The binder covers the exposed edge of a β-sheet, and the helix beside it, on a DUF1652 domain-containing protein from Pseudomonas. All structures and binding outcomes described here come from computational prediction, and none has been measured.

Target sequence: MNKLTFPGACQMMRWHFHPLGFEASMDAPRSMVARLFDRATGETLLAIAGIPCSTVMAAHDVERIIEAVEDELEAFQPSCAIRRSA

Starting minibinder, 65 residues: NSSDSSKYGYAIDAQGRVRVRRRPGESYEAALRRVREEVRRSRMDETIRAISLRNLEAAIREAAQ

Computed backbone of the complex, before any changes:
């Protein structure tokens, strides 16, 4: 399978999370920070740091990052979930 | 040189709630203290950072009981 550069991987993730805003950067060697935000307001909905990454990635690596972001979204959302069942 | 390149990160939501990931052999309290220092150095929005630090301090206090 073809490999992606970091900018190309970010573009795929931007497409995946649309209509939410997505941005990411490498804040240290082999480490990534990602941010999901409301495109209309710019409000940060989720920030994740310390994601292992490299400057060249396979599609499988991008899918792992997407899953990590989605897992964190789900982990935070249950706290707003139904408190009553009657 | 051989590093713990598989760093364990953290996640923060819109309300400043923080979830931390432990390194191998690291206690939960130690992970909270490490992430607190990382958030202190970060260049994130001041409001979210301040709330996150309050939440981390409370979590550390809870873990130390």
């Amino acid at each position: 399978m073809n490999k992606l550069t970091f900018p190309g991987a970010c573009q795929m993730m931007r497409w995946h999370f649309h209509p939410l805003g997505f941005e990411a950067s490498m804040d240290a060697p082999r480490s990534m920070v990602a941010r999901l935000f409301d495109r209309a307001t710019g409000e940060t909905l989720l920030a994740i740091a310390g994601i292992p990454c490299s400057t060249v990635m396979a599609a499988h690596d991008v899918e792992r990052i997407i899953e990590a972001v989605e897992d964190e979204l789900e982990a935070f959302q249950p706290s707003c979930a139904i408190r009553r069942s009657a | 040189n051989s590093s713990d390149s598989s760093k364990y990160g953290y996640a923060i939501d819109a309300q400043g709630r923080v979830r931390v990931r432990r390194r191998p052999g690291e206690s939960y309290e130690a992970a909270l203290r490490r992430v607190r220092e990382e958030v202190r150095r970060s260049r994130m929005d001041e409001t979210i950072r301040a709330i996150s630090l309050r939440n981390l301090e409370a979590a550390i206090r809870e873990a130390a009981q």

In the starting design, the binder's first strand pairs with the sheet edge: the backbones of binder Y10, I12 and the loop residue A14 hydrogen-bond to those of target A49, A47 and L45. Binder A11, D13, R17 and R19 gather around target F76, while binder R19 and R21 form salt bridges with target E72. Each round mutates the baseline, meaning the best binder so far, and is compared with it.

Round 1 tests I12D+R17Y. Binder I12 pairs with target A47, and R17, on the second strand, lies against target F76 and hydrogen-bonds to its backbone. The variant scores far below the baseline, and no reliable binding mode emerges. Aspartate is a poor strand former and tyrosine cannot reproduce arginine's hydrogen-bonding geometry, so either could be responsible.

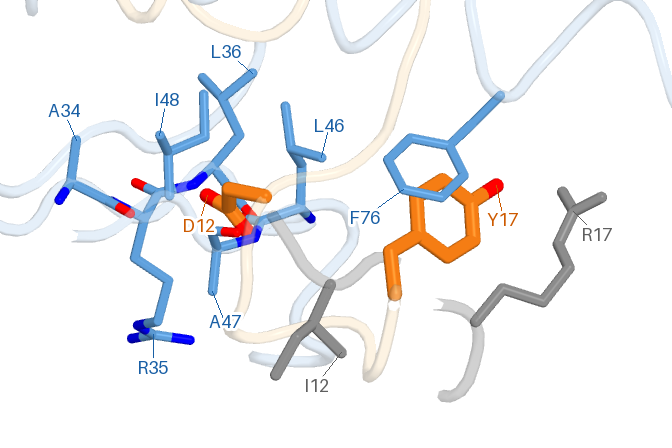
I12D+R17Y overlaid on the baseline pose near target A47, I48 and F76, with old side chains gray, new ones orange and target residues blue. Here and below, any dashes link polar atoms that lie close in one sampled model; the text follows the consensus of the predictions, so the two can differ.

Round 2, R17W+R19K, changes both second-strand arginines touching target F76; R19 also contacts target A75 and pairs with E72. Predicted binding is greatly reduced, leaving the binder's placement uncertain. Since lysine keeps the charge at position 19, the cause may be tryptophan's bulk or the loss of either guanidinium group.

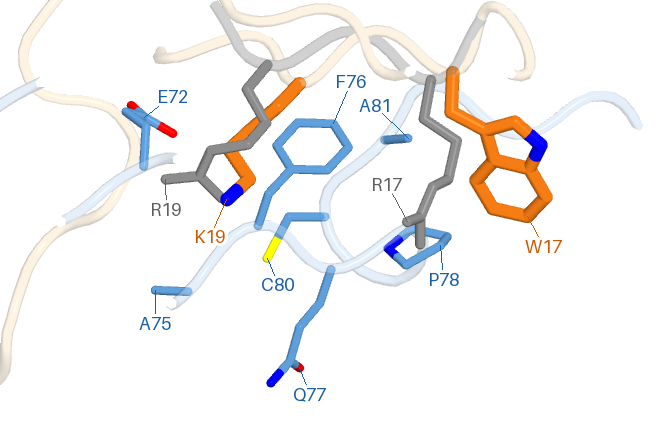
R17W+R19K beside target E72, A75 and F76.

Round 3 introduces S3Q+D13W. Binder S3 is a loop residue with no lasting target contact, whereas D13, on the first strand, rests against target F76. The pair scores well below the baseline and yields no dependable pose. A large indole may crowd the residues surrounding that phenylalanine.

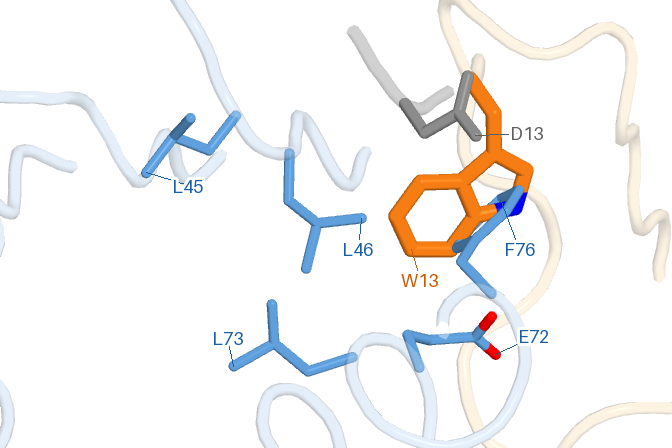
D13W overlaid on the baseline pose near target L45, L46 and F76.

In round 4, D4R+Q15E alters the charge of two binder loop residues, neither in steady contact with the target. Predicted binding is sharply reduced, and the complex is no longer well defined. The contacts do not explain this result.

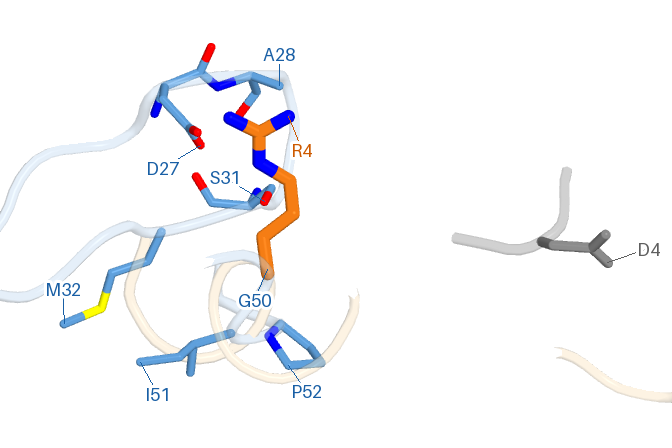
D4R on the baseline pose, with target D27, S31 and P52.

Round 5 combines S5L+Y10M. Binder S5, in a loop, has no regular partner, while Y10 both hydrogen-bonds to and leans on target A49. This design falls far below the baseline, without a trustworthy placement. Methionine retains the backbone groups needed for pairing, so the loss may reflect the missing tyrosine side chain or a hydrophobic leucine in a polar loop.

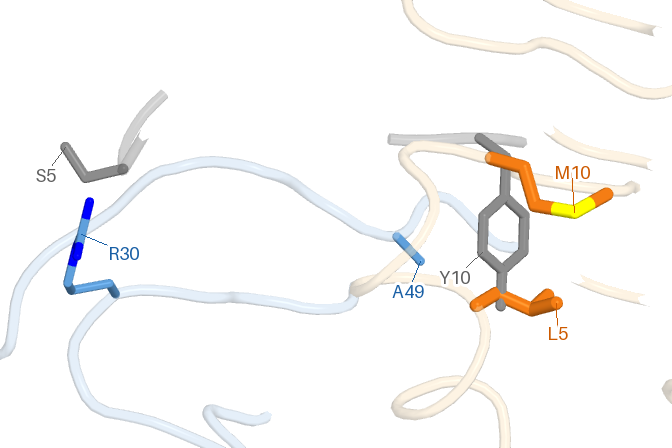
S5L+Y10M with target R30 and A49.

Round 6 applies I12V+D13P to adjacent first-strand residues that meet target A47 and F76, respectively. Predicted binding is much reduced, and no clear pose remains. Valine generally suits strands, making proline the likelier cause: it lacks an amide hydrogen and could distort the paired backbone.

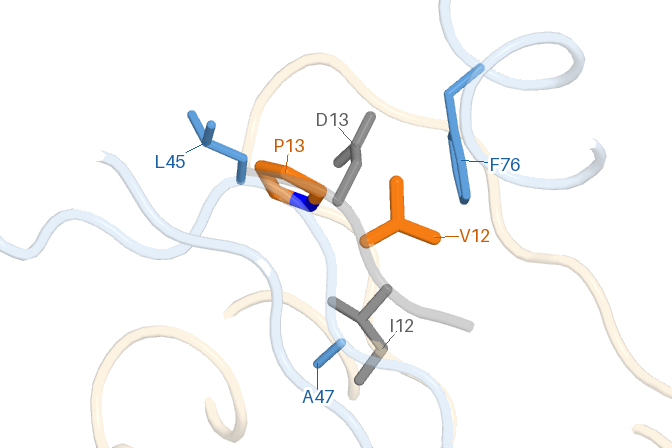
I12V+D13P on the baseline pose beside target L45, A47 and F76.

Round 7, D13Q+R17W, replaces two charged binder residues that both touch target F76. It scores far below the baseline, with the binder's position unresolved. The original aspartate and arginine may help organize the two strands around the target's ring in a way that the neutral replacements cannot.

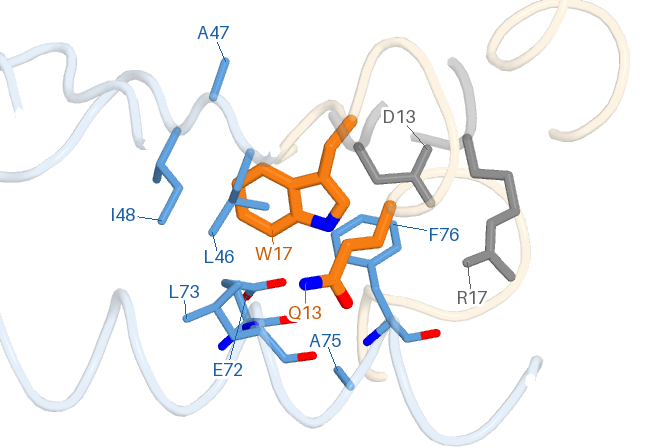
D13Q+R17W on the baseline pose near target E72, A75 and F76.

Round 8 tests K7L+G9H. Binder K7, in the loop before the first strand, grazes target G50 and P52, and G9, within that strand, brushes target A49 and G50. Predicted binding is reduced, though less severely than in earlier rounds. The new contacts are uncertain, but there may be little room for histidine where glycine approaches the sheet edge.

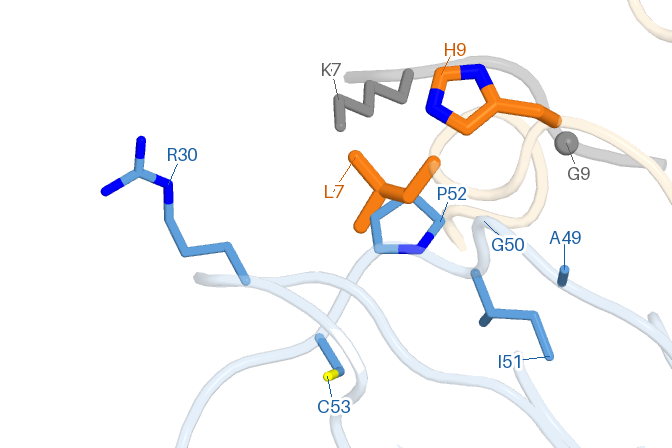
K7L+G9H on the baseline pose beside target A49, G50 and P52.

Round 9 makes Y10F+A11T in the first strand, where Y10 lies on target A49 and A11 sits against target E72 and F76. The result is far below the baseline and lacks a reliable pose. Branched threonine may not fit the space occupied by alanine, although loss of the tyrosine hydroxyl could also matter.

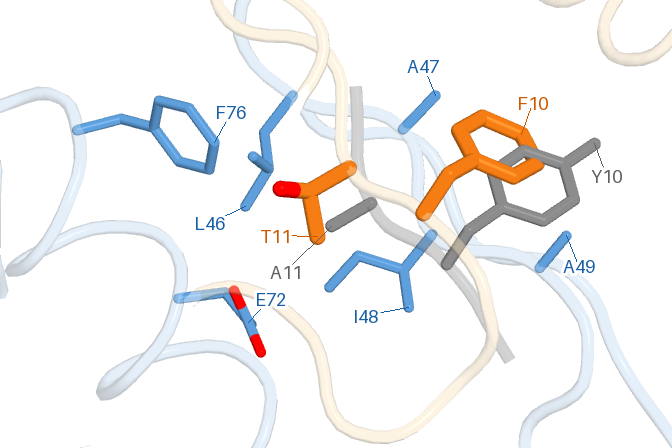
Y10F+A11T with target I48, A49, E72 and F76.

Round 10 pairs K7R+R19V. Binder K7 only skims target G50 and P52, whereas R19 forms a salt bridge with target E72 and covers A75 and F76. Predicted binding is strongly reduced, and the binder finds no settled position. Valine has neither arginine's charge nor its reach, which plausibly outweighs the conservative loop mutation.

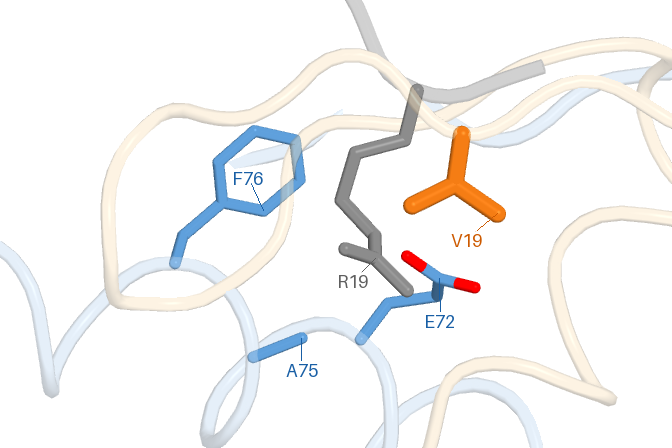
R19V on the baseline pose facing target E72, A75 and F76.

Round 11 introduces Q15G+I51V. Binder Q15 lies in the turn between the strands and binder I51 in the second helix; neither touches the target consistently. The variant scores far above the baseline and replaces it. G15 still makes no steady contact, but V51 now rests on target T44. Elsewhere, binder Y8 gains contact with target A68 and binder M44 with target V33. Binder R21 loses its salt bridge to target E72, and binder D45 comes near the like-charged target E23. Glycine may ease the turn, and the smaller valine may let the helix settle against the target, but their effects cannot be separated.

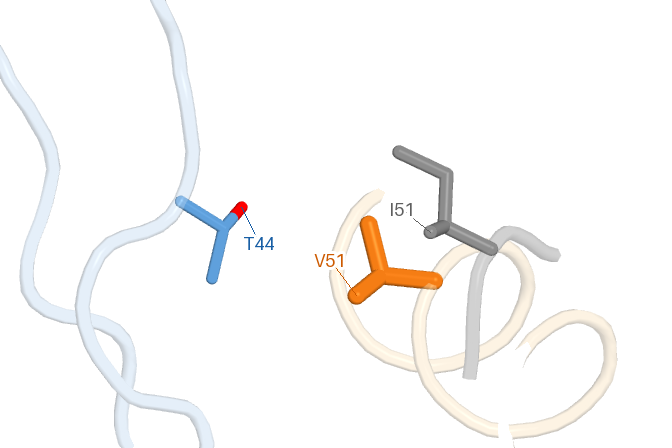
I51V beside target T44, with the earlier binder overlaid on the variant's pose.

Round 12 adds A14W+T47Y to this baseline. Binder A14 touches target L45 and pairs with its backbone, while T47, in the second helix, meets target R35. Predicted binding is greatly reduced, with no dependable arrangement of the complex. Both mutations put large aromatic groups where small residues already reach the target, so crowding is a likely cause.

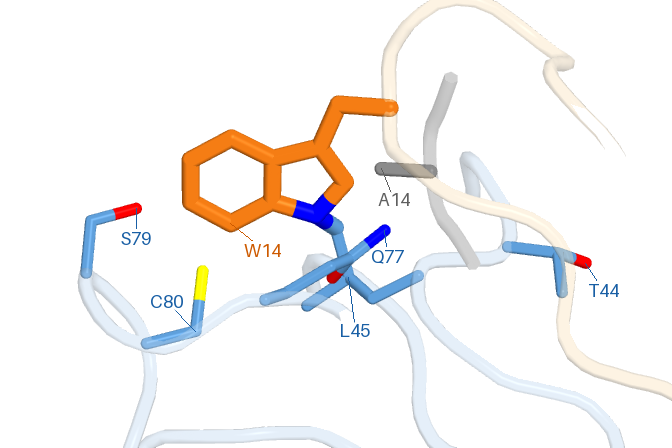
A14W with target T44, L45 and Q77.

In round 13, A11G+Y28R changes the alanine against target E72 and F76, along with a first-helix tyrosine that has no stable target contact. The design scores far below the baseline and cannot be placed with confidence. Glycine removes a packing methyl group and may loosen the strand, while Y28R could disturb the binder's own fold.

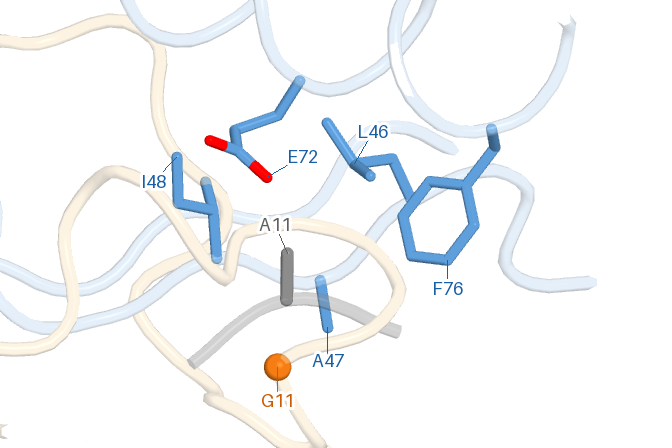
A11G on the baseline pose near target I48, E72 and F76.

Round 14 tests G9S+A11L. In the current baseline, binder G9 shares a backbone hydrogen bond with target A49, and A11 still contacts target E72 and F76. Predicted binding is heavily reduced. The binder adopts a different pose, with S9 against target L45 and L11 against target L46 and E72. The shift suggests that the original strand alignment cannot accommodate one or both larger side chains.

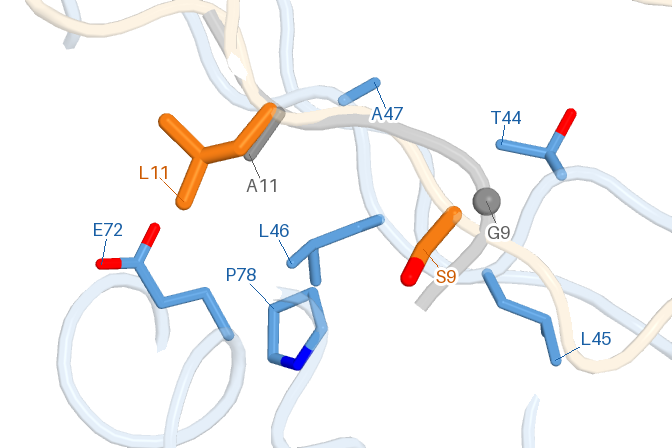
G9S+A11L near target L45, L46 and E72, with the earlier binder overlaid on the variant's pose.

Round 15 places V18A+R19E in the second strand. Binder V18 makes glancing contact with target F76, and R19 bridges to target E72 while lying over A75 and F76. The variant lands far below the baseline, and its pose is uncertain. Glutamate probably turns attraction to target E72 into repulsion, and alanine may weaken the strand.

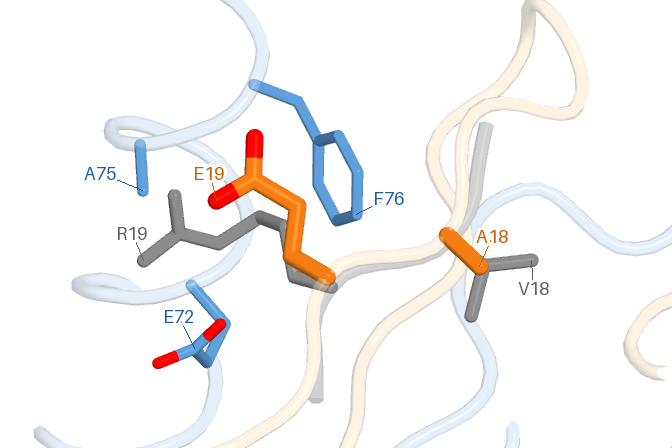
V18A+R19E on the baseline pose beside target E72, A75 and F76.

Round 16 combines D13L+M44Q. Binder D13 adjoins target F76, and the loop residue M44 lies against target D27 and V33. Predicted binding is sharply reduced, and no convincing pose is found. Leucine might seem a natural partner for phenylalanine, but aspartate may be supporting the nearby turn; glutamine could also weaken the nonpolar contact with target V33.

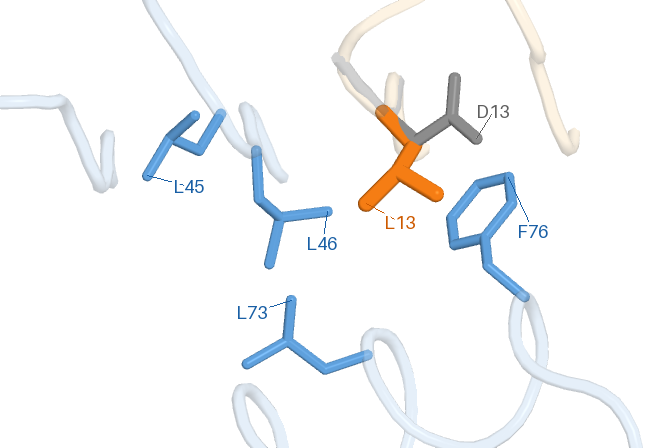
D13L with target L45, L46, L73 and F76.

Round 17 applies S2P+D4R to the binder's N-terminal loop, where neither residue has a lasting target contact. The variant scores above the baseline and is carried forward. Neither P2 nor R4 engages the target steadily, so contacts do not account for the gain. D4R also appeared in round 4, which suggests that the loss there depended on Q15E or on the earlier background.

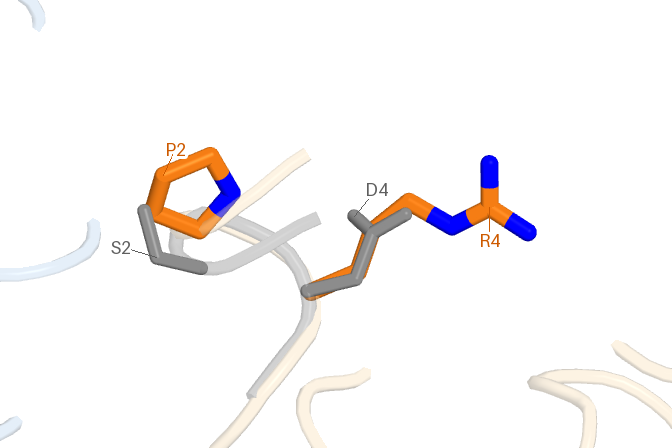
S2P+D4R, with no target residue close enough to be drawn.

The best design overall is that of round 17, which carries S2P+D4R+Q15G+I51V and scores far above the starting design.

Final sequence: NPSRSSKYGYAIDAGGRVRVRRRPGESYEAALRRVREEVRRSRMDETIRAVSLRNLEAAIREAAQ

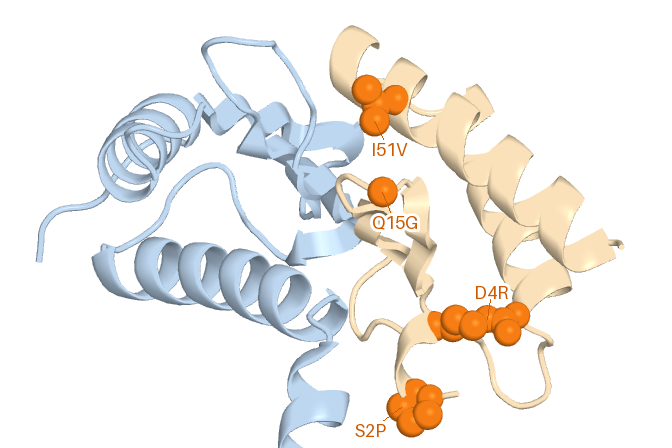
The whole final complex, with the target pale blue, the binder pale orange and side chains that differ from the start shown as orange spheres.

The final interface is modelled with confidence, although mutations were always paired, so preferences at single positions remain inferences. The predictions favor a binder that extends the target's sheet, with backbone hydrogen bonds from binder G9 and Y10 to target A49, I12 to target A47, and A14 to target L45. Positions 10 and 12 appear to suit strand-forming residues, and positions 9, 11 and 14 small ones. Binder A11 fits against target I48, E72 and F76, and variants with smaller or larger residues there all score far lower.

Along the target helix, the favored arrangement surrounds F76 with binder D13, R17 and R19. The arginines offer long packing surfaces and polar tips, R17 reaching the backbone of target F76 and R19 the carboxylate of target E72. Binder S6 also hydrogen-bonds to that glutamate, and aromatic Y8 lies among target I48, I51, P52 and A68. A second patch uses mostly nonpolar side chains of modest size: binder M44 on target V33, T47 on target R35, binder I48 across target E23 and V33 to R35, and V51 on target T44. The valine is favored in combination with glycine at binder position 15.

The predictions argue against proline or added negative charge in the pairing strand, bulky replacements at its small positions, aromatics at binder position 17, and giving up binder D13 or R19.